Student: The target is a bacterial MmcQ-like protein: MDFLSTQKYILNKHQAKEMFPSGPDMAVYKVCHKMFATLTAEGGVPRVSLKCDPDLALQLREQYPAVRPGFQMNKKHWNTIILDGSVPSAQIQRMIDHSYQLIVDNLPTADRDRLLAAKP

The starting binder is an antibody Fv, numbered sequentially along each chain: VH: QVQLKESGPGLVAPSQSLSITCTVSGFSLTKKIVNWVRQPPGKGLEWLGMISNSGLTLYNSALKSRLSISKDNSKSQVFLKMNSLHTDDTARYYCAREYDEYLDYWGQGTTLTVSS VL: DIQMTQSPASLSASVGETVTITCRASGNIFDKLAWYQQKQGKSPQLLVYYADFLADGVPSRFSGSGSGTQYSLKINSLQPEDFGSYYCQHDFTDESTFGGGTKLEIK

This is the structural model for those sequences.
């Protein structure tokens, strides 16, 4: 997946909001005010950072050289994917889904209920 | 009921090593992350490091050369070892459970005094 | 590494007053900030997580706010049980750090 395809997939998550809190070079994606993804093209090759179950994060890093510990982030909870074509698009999509779901599952009950009730 | 309890030697001489045990109950070490935090007398909290559910360790960079964190999942125990103790290492030592990205349960702490 | 500057270091206040404690991060921590209360001789207890969510059982007179590099803990209508020390903590990078603490004393 390239930068634009990754961005589009992230923004298709229910109630995802894009922000640029550190300037235009890093996009931050939130659901209910909690970050679930970052996307940057700084340094030439796009990178997406995603929250991940710590055990799964280690497994993915072993399986894919382009899946690295979270760049400038908490390595126990975050992976960074270098979008160089070596990680299949379906795998990247599953990692985006996983990150989004981790955030939603850990929301306070009232916030999660409000999020689910807002579905079309 | 989630509980954490630290136990250690209480008093140790300078240049020796410390070993503190955190015994946990009410959760599995295969499912949760445990952090170590210390507090010198009359001072603030200092993060020491953590061990993840899968055994990944992260350490305070200023102390990393002297710290080792390990665990025994079957005994529900987390171990903090610190080498080359100084009197500045005198503190109350806590273990705490991490839920998501914050420390939701803390042990009562155990006091270590480093004195000749 | 991200450093946390907490202010004030100490604060005297009377019961019933409103107080505000602040934390400044040396870089953006994306709301990954918690507040802990430590009463004299006790272990720290979680008050606030993710900058503004109250932990279970915490009275509504406590509130967290802020974003980016600037965060605050506000205590409305201060009660006798609120005296003690308060610490912020970020968990955005591999090296989690605490603020220096604020000792809240009775005036």
């Amino acid at each position: 997946m390239d930068f634009l395809s990754t961005q589009k997939y992230i923004l298709n998550k229910h109630q995802a909001k894009e922000m640029f809190p550190s300037g235009p070079d890093m996009a931050v994606y939130k659901v209910c005010h909690k970050m679930f993804a970052t996307l940057t093209a700084e340094g030439g090759v796009p990178r997406v950072s995603l929250k991940c179950d710590p055990d799964l994060a280690l497994q993915l890093r072993e399986q894919y050289p382009a899946v690295r510990p979270g760049f400038q982030m908490n390595k126990k909870h975050w992976n960074t994917i270098i979008l160089d074509g070596s990680v299949p698009s379906a795998q990247i999509q599953r990692m985006i889904d996983h990150s989004y779901q981790l955030i939603v599952d850990n929301l306070p009950t009232a916030d999660r209920d409000r999020l689910l009730a807002a579905k079309p | 009921q989630v509980q954490l309890k630290e136990s250690g030697p209480g008093l140790v001489a300078p240049s020796q090593s410390l070993s503190i045990t955190c015994t946990v109950s009410g959760f599995s070490l295969t499912k949760k992350i445990v952090n170590w935090v210390r507090q010198p007398p009359g001072k603030g909290l200092e993060w020491l490091g953590m061990i993840s559910n899968s055994g990944l360790t992260l350490y305070n960079s200023a102390l990393k050369s002297r710290l080792s964190i390990s665990k025994d999942n079957s005994k529900s125990q987390v171990f903090l070892k610190m080498n080359s103790l100084h009197t500045d290492d005198t503190a109350r030592y806590y273990c705490a459970r991490e839920y998501d990205e914050y420390l939701d349960y803390w042990g009562q702490g155990t006091t270590l005094t480093v004195s000749s | 590494d991200i450093q946390m500057t907490q202010s004030p270091a100490s604060l005297s206040a009377s019961v019933g007053e409103t107080v505000t404690i602040t934390c400044r991060a040396s870089g953006n921590i994306f709301d990954k900030l918690a507040w802990y209360q430590q009463k004299q001789g006790k272990s720290p207890q979680l008050l606030v997580y993710y900058a503004d969510f109250l932990a279970d059982g915490v009275p509504s007179r406590f509130s967290g706010s802020g974003s980016g590099t600037q965060y605050s803990l506000k205590i409305n209508s201060l009660q006798p049980e609120d005296f003690g020390s308060y610490y912020c903590q970020h968990d955005f990078t591999d090296e989690s750090t605490f603020g220096g603490g604020t000792k809240l004393e009775i005036k």

How does it sit?

Tutor: Every structure and outcome here is a model's prediction, not a measurement. Acidic residues in CDR-H3 and CDR-L3 pair with the target's K51, K75 and K76, while CDR-H2 meets its D55. Light-chain F30 rests on target P21, M26, V28 and M35, and light-chain F53 on target K34 and P108.

Student: Claim: the mutant with heavy-chain E98W/D100Y and light-chain D31E/F53L binds better than the parent sequence. Agree or disagree?

Tutor: Disagree; it is predicted to bind worse, with no reliable pose. The aromatics replace acids that pair with target K76 and K51, which may be costly, but four simultaneous mutations obscure the cause.

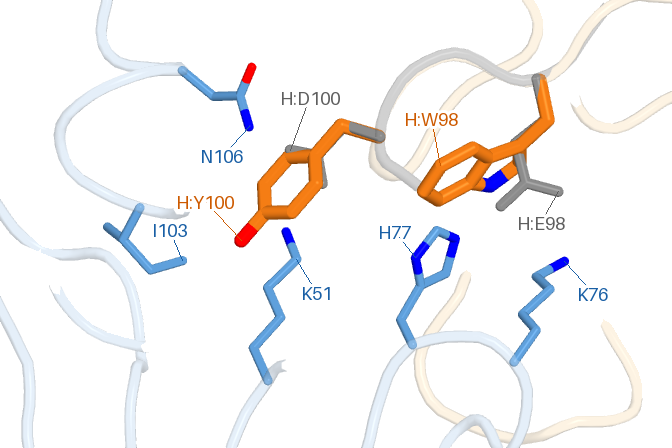
Heavy-chain E98W/D100Y overlaid on the parent pose near target K51, K76 and H77, with old side chains gray, new ones orange and target residues blue. Dashes in these pictures mark polar contacts in a single prediction; the text goes by what most predictions agree on, which may be fewer bonds.

Student: What verdict would you give heavy-chain Y99N with light-chain D94A?

Tutor: Unfavourable; predicted binding goes down, and the placement is uncertain. In the parent, the tyrosine hydrogen-bonds to target N106 and the aspartate pairs with target K75. Alanine cannot form that salt bridge, though either mutation could be responsible.

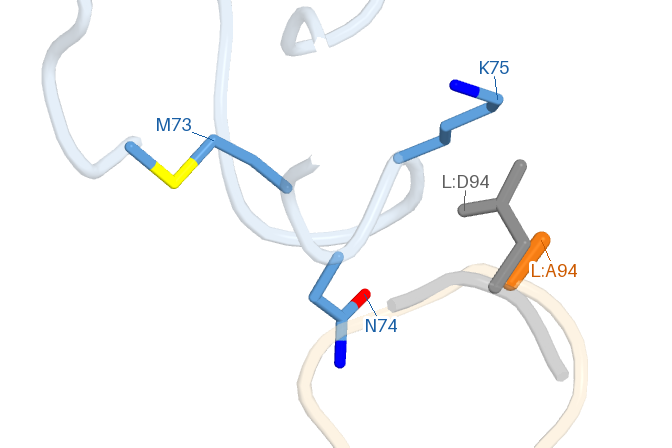
Light-chain D94A beside target M73, N74 and K75.

Student: Is heavy-chain N53H with light-chain F92Y an improvement or a regression?

Tutor: Neither; it is modelled on par. The histidine still hydrogen-bonds to target D55 and adds contact with P54. The tyrosine, like the phenylalanine, lies against target M73 with a backbone bond to N74.

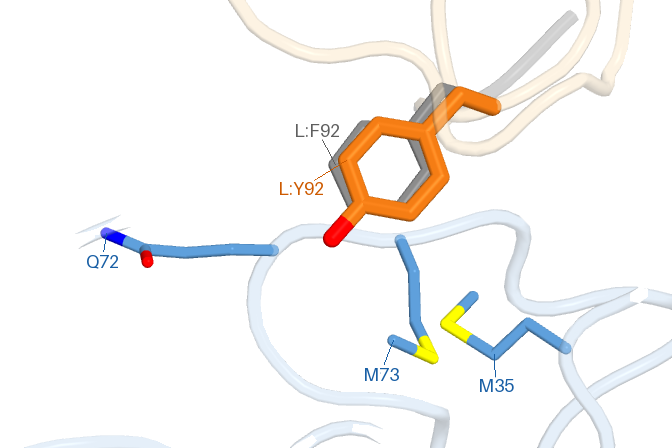
Light-chain F92Y beside target M35, Q72 and M73.

Student: Does heavy-chain Y99F with light-chain Y50L/D91Q/T93P improve or worsen binding?

Tutor: Worsens it, by prediction, leaving no trustworthy pose. The side chains that bond to target N106, M35 and K76 are all replaced, and proline may constrain CDR-L3. No single mutation can be blamed.

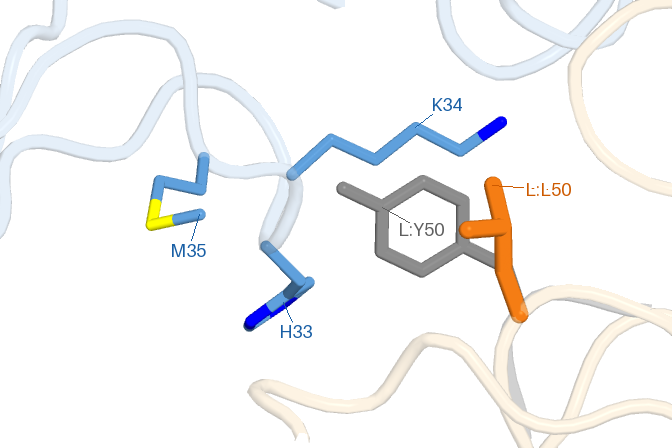
Light-chain Y50L overlaid on the parent pose near target H33, K34 and M35.

Student: Does heavy-chain L58Y reduce affinity?

Tutor: No, it raises predicted affinity greatly, and this becomes the parent sequence. The CDR-H2 leucine has no lasting target contact, whereas tyrosine lies against target K76, probably because its ring suits lysine's long hydrocarbon stem. Heavy-chain I33 and L56 leave that lysine, the latter now touching the target's L58.

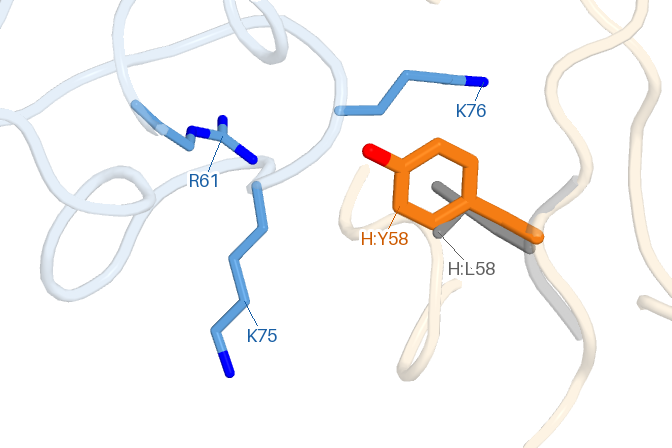
Heavy-chain L58Y near target R61, K75 and K76, with the old binder overlaid on the new pose.

Student: Claim: heavy-chain N53R/Y99F with light-chain K32M/Y50R beats the parent sequence. Agree?

Tutor: Agree; it is predicted to bind far better, and all four carry forward. Heavy-chain R53 forms salt bridges with target D53 and D55, where asparagine only grazes D55. Heavy-chain F99 trades a hydrogen bond for packing on target N106. Light-chain M32 settles against target W78, which lysine hardly reaches. Light-chain R50 keeps contact with target K34 but brings positive charge near K51. The added charge pairing and nonpolar packing plausibly help, though the credit cannot be divided.

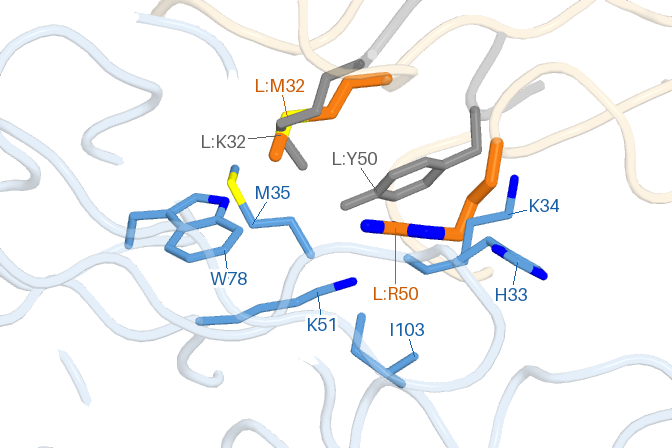
Light-chain K32M/Y50R among target K34, M35, K51 and W78.

Student: What is your verdict on light-chain D91H?

Tutor: Neutral; predicted binding is flat, so the aspartate stays. Histidine gives up the salt bridge to target K76 and one hydrogen bond to N74 but keeps the backbone bond there, suggesting this charge is dispensable.

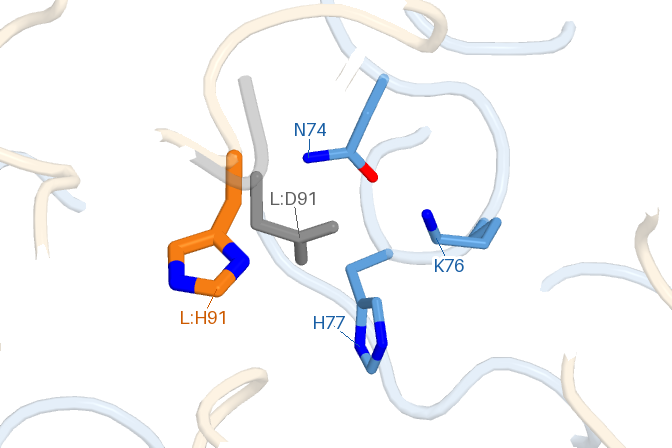
Light-chain D91H beside target N74, K76 and H77.

Student: Is light-chain F53T an improvement or a regression?

Tutor: A large predicted regression. The CDR-L2 phenylalanine covers target K34, L107 and P108. Threonine hydrogen-bonds to K34 and touches P108 but loses L107, and neighbouring light-chain Y49 and R50 lose hydrogen bonds. A small polar group apparently cannot replace the ring.

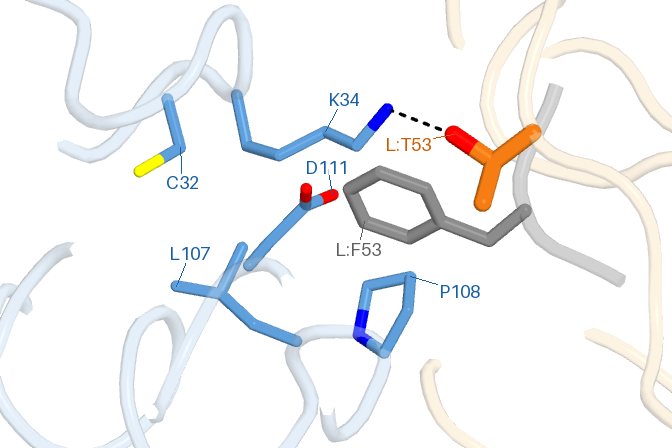
Light-chain F53T beside target K34, L107 and P108.

Student: Can you tell me whether light-chain F53L/F92M improves or worsens binding?

Tutor: It worsens the prediction. Leucine also misses target L107. Methionine still touches target M73, but the backbone bond to N74 goes, as does light-chain D94's hold on target K75. Either lost ring could matter.

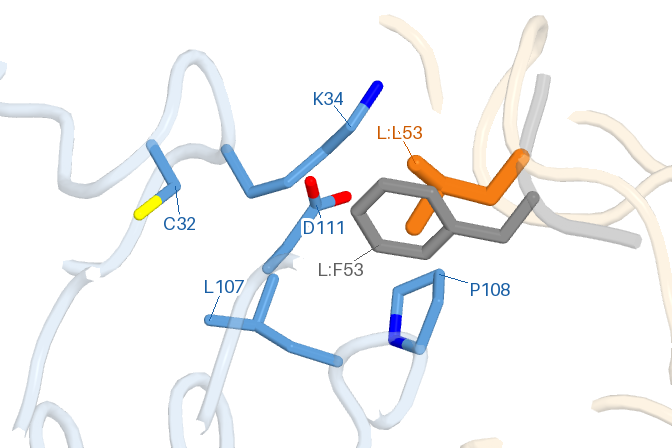
Light-chain F53L beside target K34, L107 and P108.

Student: Does heavy-chain S54Y reduce affinity?

Tutor: No, predicted affinity stays about level, and serine is kept. Tyrosine retains the packing and backbone bond to target D55, although serine's side-chain bond and heavy-chain R53's salt bridge to that aspartate disappear.

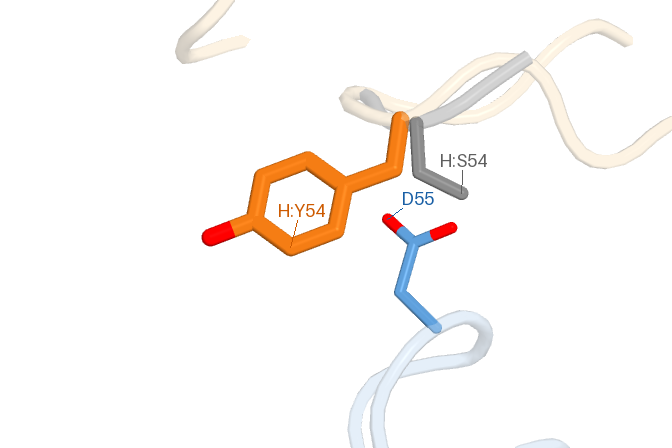
Heavy-chain S54Y beside target D55.

Student: Claim: light-chain D31Y/M32F/D52Q/D94E is a better binder. Agree?

Tutor: Disagree; it is predicted to bind far worse, in a shifted pose. Glutamine loses the salt bridge to target K34, and glutamate, despite keeping the charge, only brushes K75 and K76. Phenylalanine sits on target M73 and N74 instead of W78, while tyrosine finds no stable partner. The lost lysine pairings may contribute, but neither is isolated.

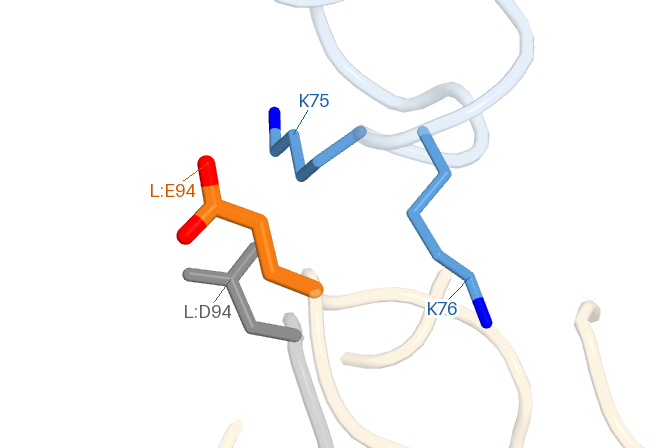
Light-chain D94E near target K75 and K76, with the old binder overlaid on the new pose.

Student: How would you judge heavy-chain E98S?

Tutor: Very unfavourable; predicted binding drops sharply, with no dependable pose. This CDR-H3 glutamate hydrogen-bonds to target H77, and serine is probably too short to substitute.

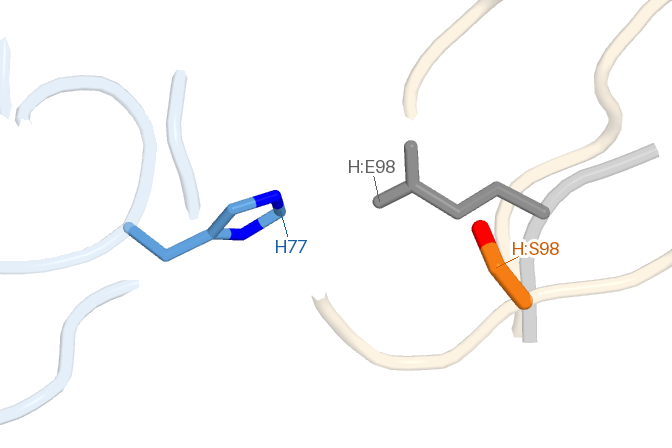
Heavy-chain E98S beside target H77.

Student: Is heavy-chain E101T with light-chain N28L an improvement or a regression?

Tutor: A predicted improvement, and the new parent sequence. Threonine keeps contact with target H77 while giving up the salt bridge to K51. In CDR-L1, leucine rests on target S22, where asparagine has no regular contact. That packing may outweigh the lost charge pair, but the mutations only appear together.

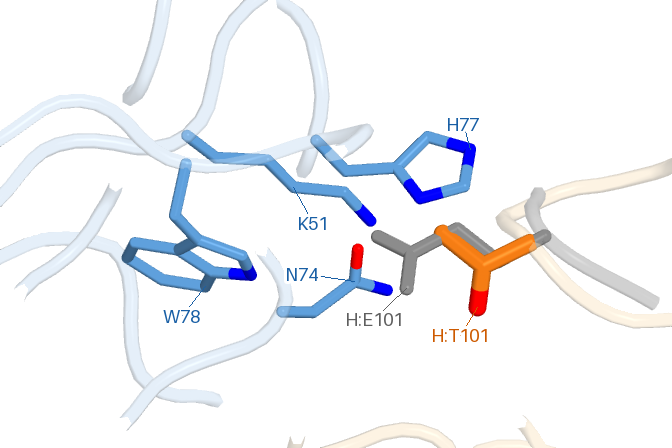
Heavy-chain E101T among target K51, N74, H77 and W78.

Student: Does heavy-chain Y58R with light-chain D52S improve or worsen binding?

Tutor: Worsens it greatly in the model, and the pose becomes uncertain. Arginine puts positive charge where tyrosine lies against target K75 and K76, and serine cannot form aspartate's salt bridge to target K34. Either could hurt.

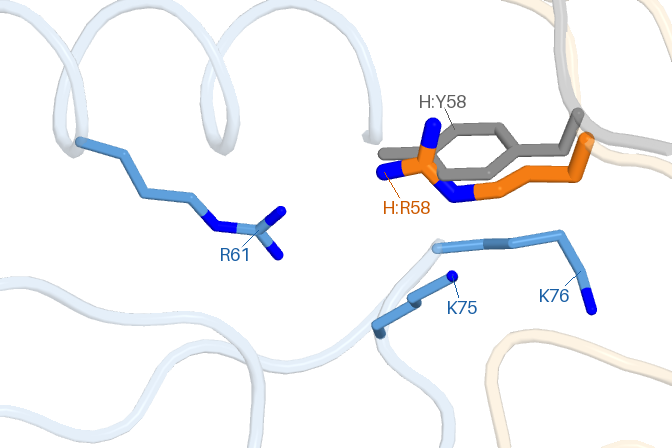
Heavy-chain Y58R overlaid on the parent pose near target R61, K75 and K76.

Student: Does heavy-chain S54R reduce affinity?

Tutor: No, predicted affinity is about unchanged, so serine remains. Like tyrosine, arginine keeps the packing and backbone bond to target D55, and it gains no salt bridge. The backbone seems to matter more than the side chain here.

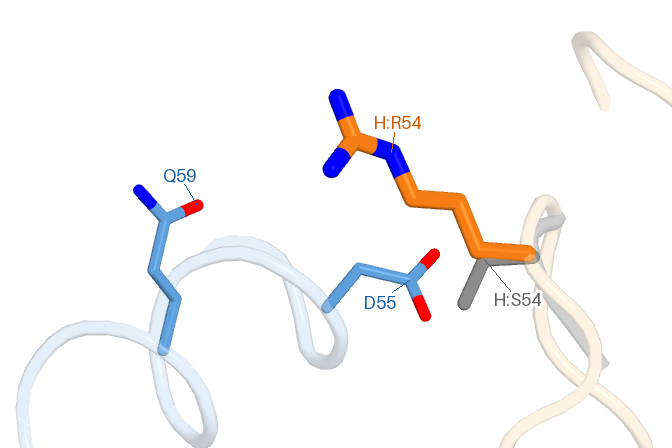
Heavy-chain S54R near target D55 and Q59.

Student: Claim: heavy-chain E98D improves on the parent sequence. Agree?

Tutor: Disagree; it is predicted to bind far worse. Aspartate keeps the charge but loses target H77, and heavy-chain M50 comes away from target P54. Together with the serine mutant, this suggests glutamate's reach matters.

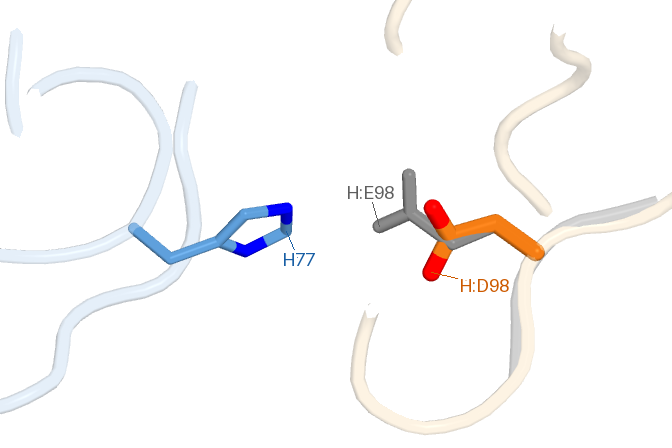
Heavy-chain E98D beside target H77.

Student: Which design is best overall?

Tutor: The one carrying heavy-chain N53R/L58Y/Y99F/E101T and light-chain N28L/K32M/Y50R. It has a confidently modelled interface and is predicted to bind far better than the start: VH: QVQLKESGPGLVAPSQSLSITCTVSGFSLTKKIVNWVRQPPGKGLEWLGMISRSGLTYYNSALKSRLSISKDNSKSQVFLKMNSLHTDDTARYYCAREFDTYLDYWGQGTTLTVSS VL: DIQMTQSPASLSASVGETVTITCRASGLIFDMLAWYQQKQGKSPQLLVYRADFLADGVPSRFSGSGSGTQYSLKINSLQPEDFGSYYCQHDFTDESTFGGGTKLEIK

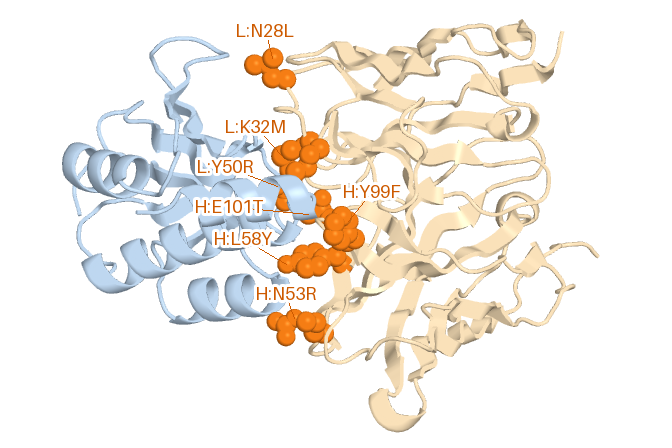
The final complex, with the target pale blue, the binder pale orange and side chains that differ from the start as orange spheres.

Student: What does this target want from a binder?

Tutor: The predictions most clearly favor tyrosine at heavy-chain 58 against target K75 and K76, glutamate at heavy-chain 98 reaching target H77, and phenylalanine at light-chain 53 over target K34, L107 and P108.

Grouped mutations give less certain support to heavy-chain R53 by the target's D53 and D55, light-chain M32 on target W78, light-chain L28 on target S22, and light-chain D52 and D94 facing target lysines. Light-chain F30 covers a nonpolar patch but is never varied. Heavy-chain 54 and light-chain 91 tolerate the substitutions tried, so not every polar contact is needed.

The predictions argue against shortening heavy-chain E98, making light-chain 53 small and polar, and probably putting positive charge at heavy-chain 58.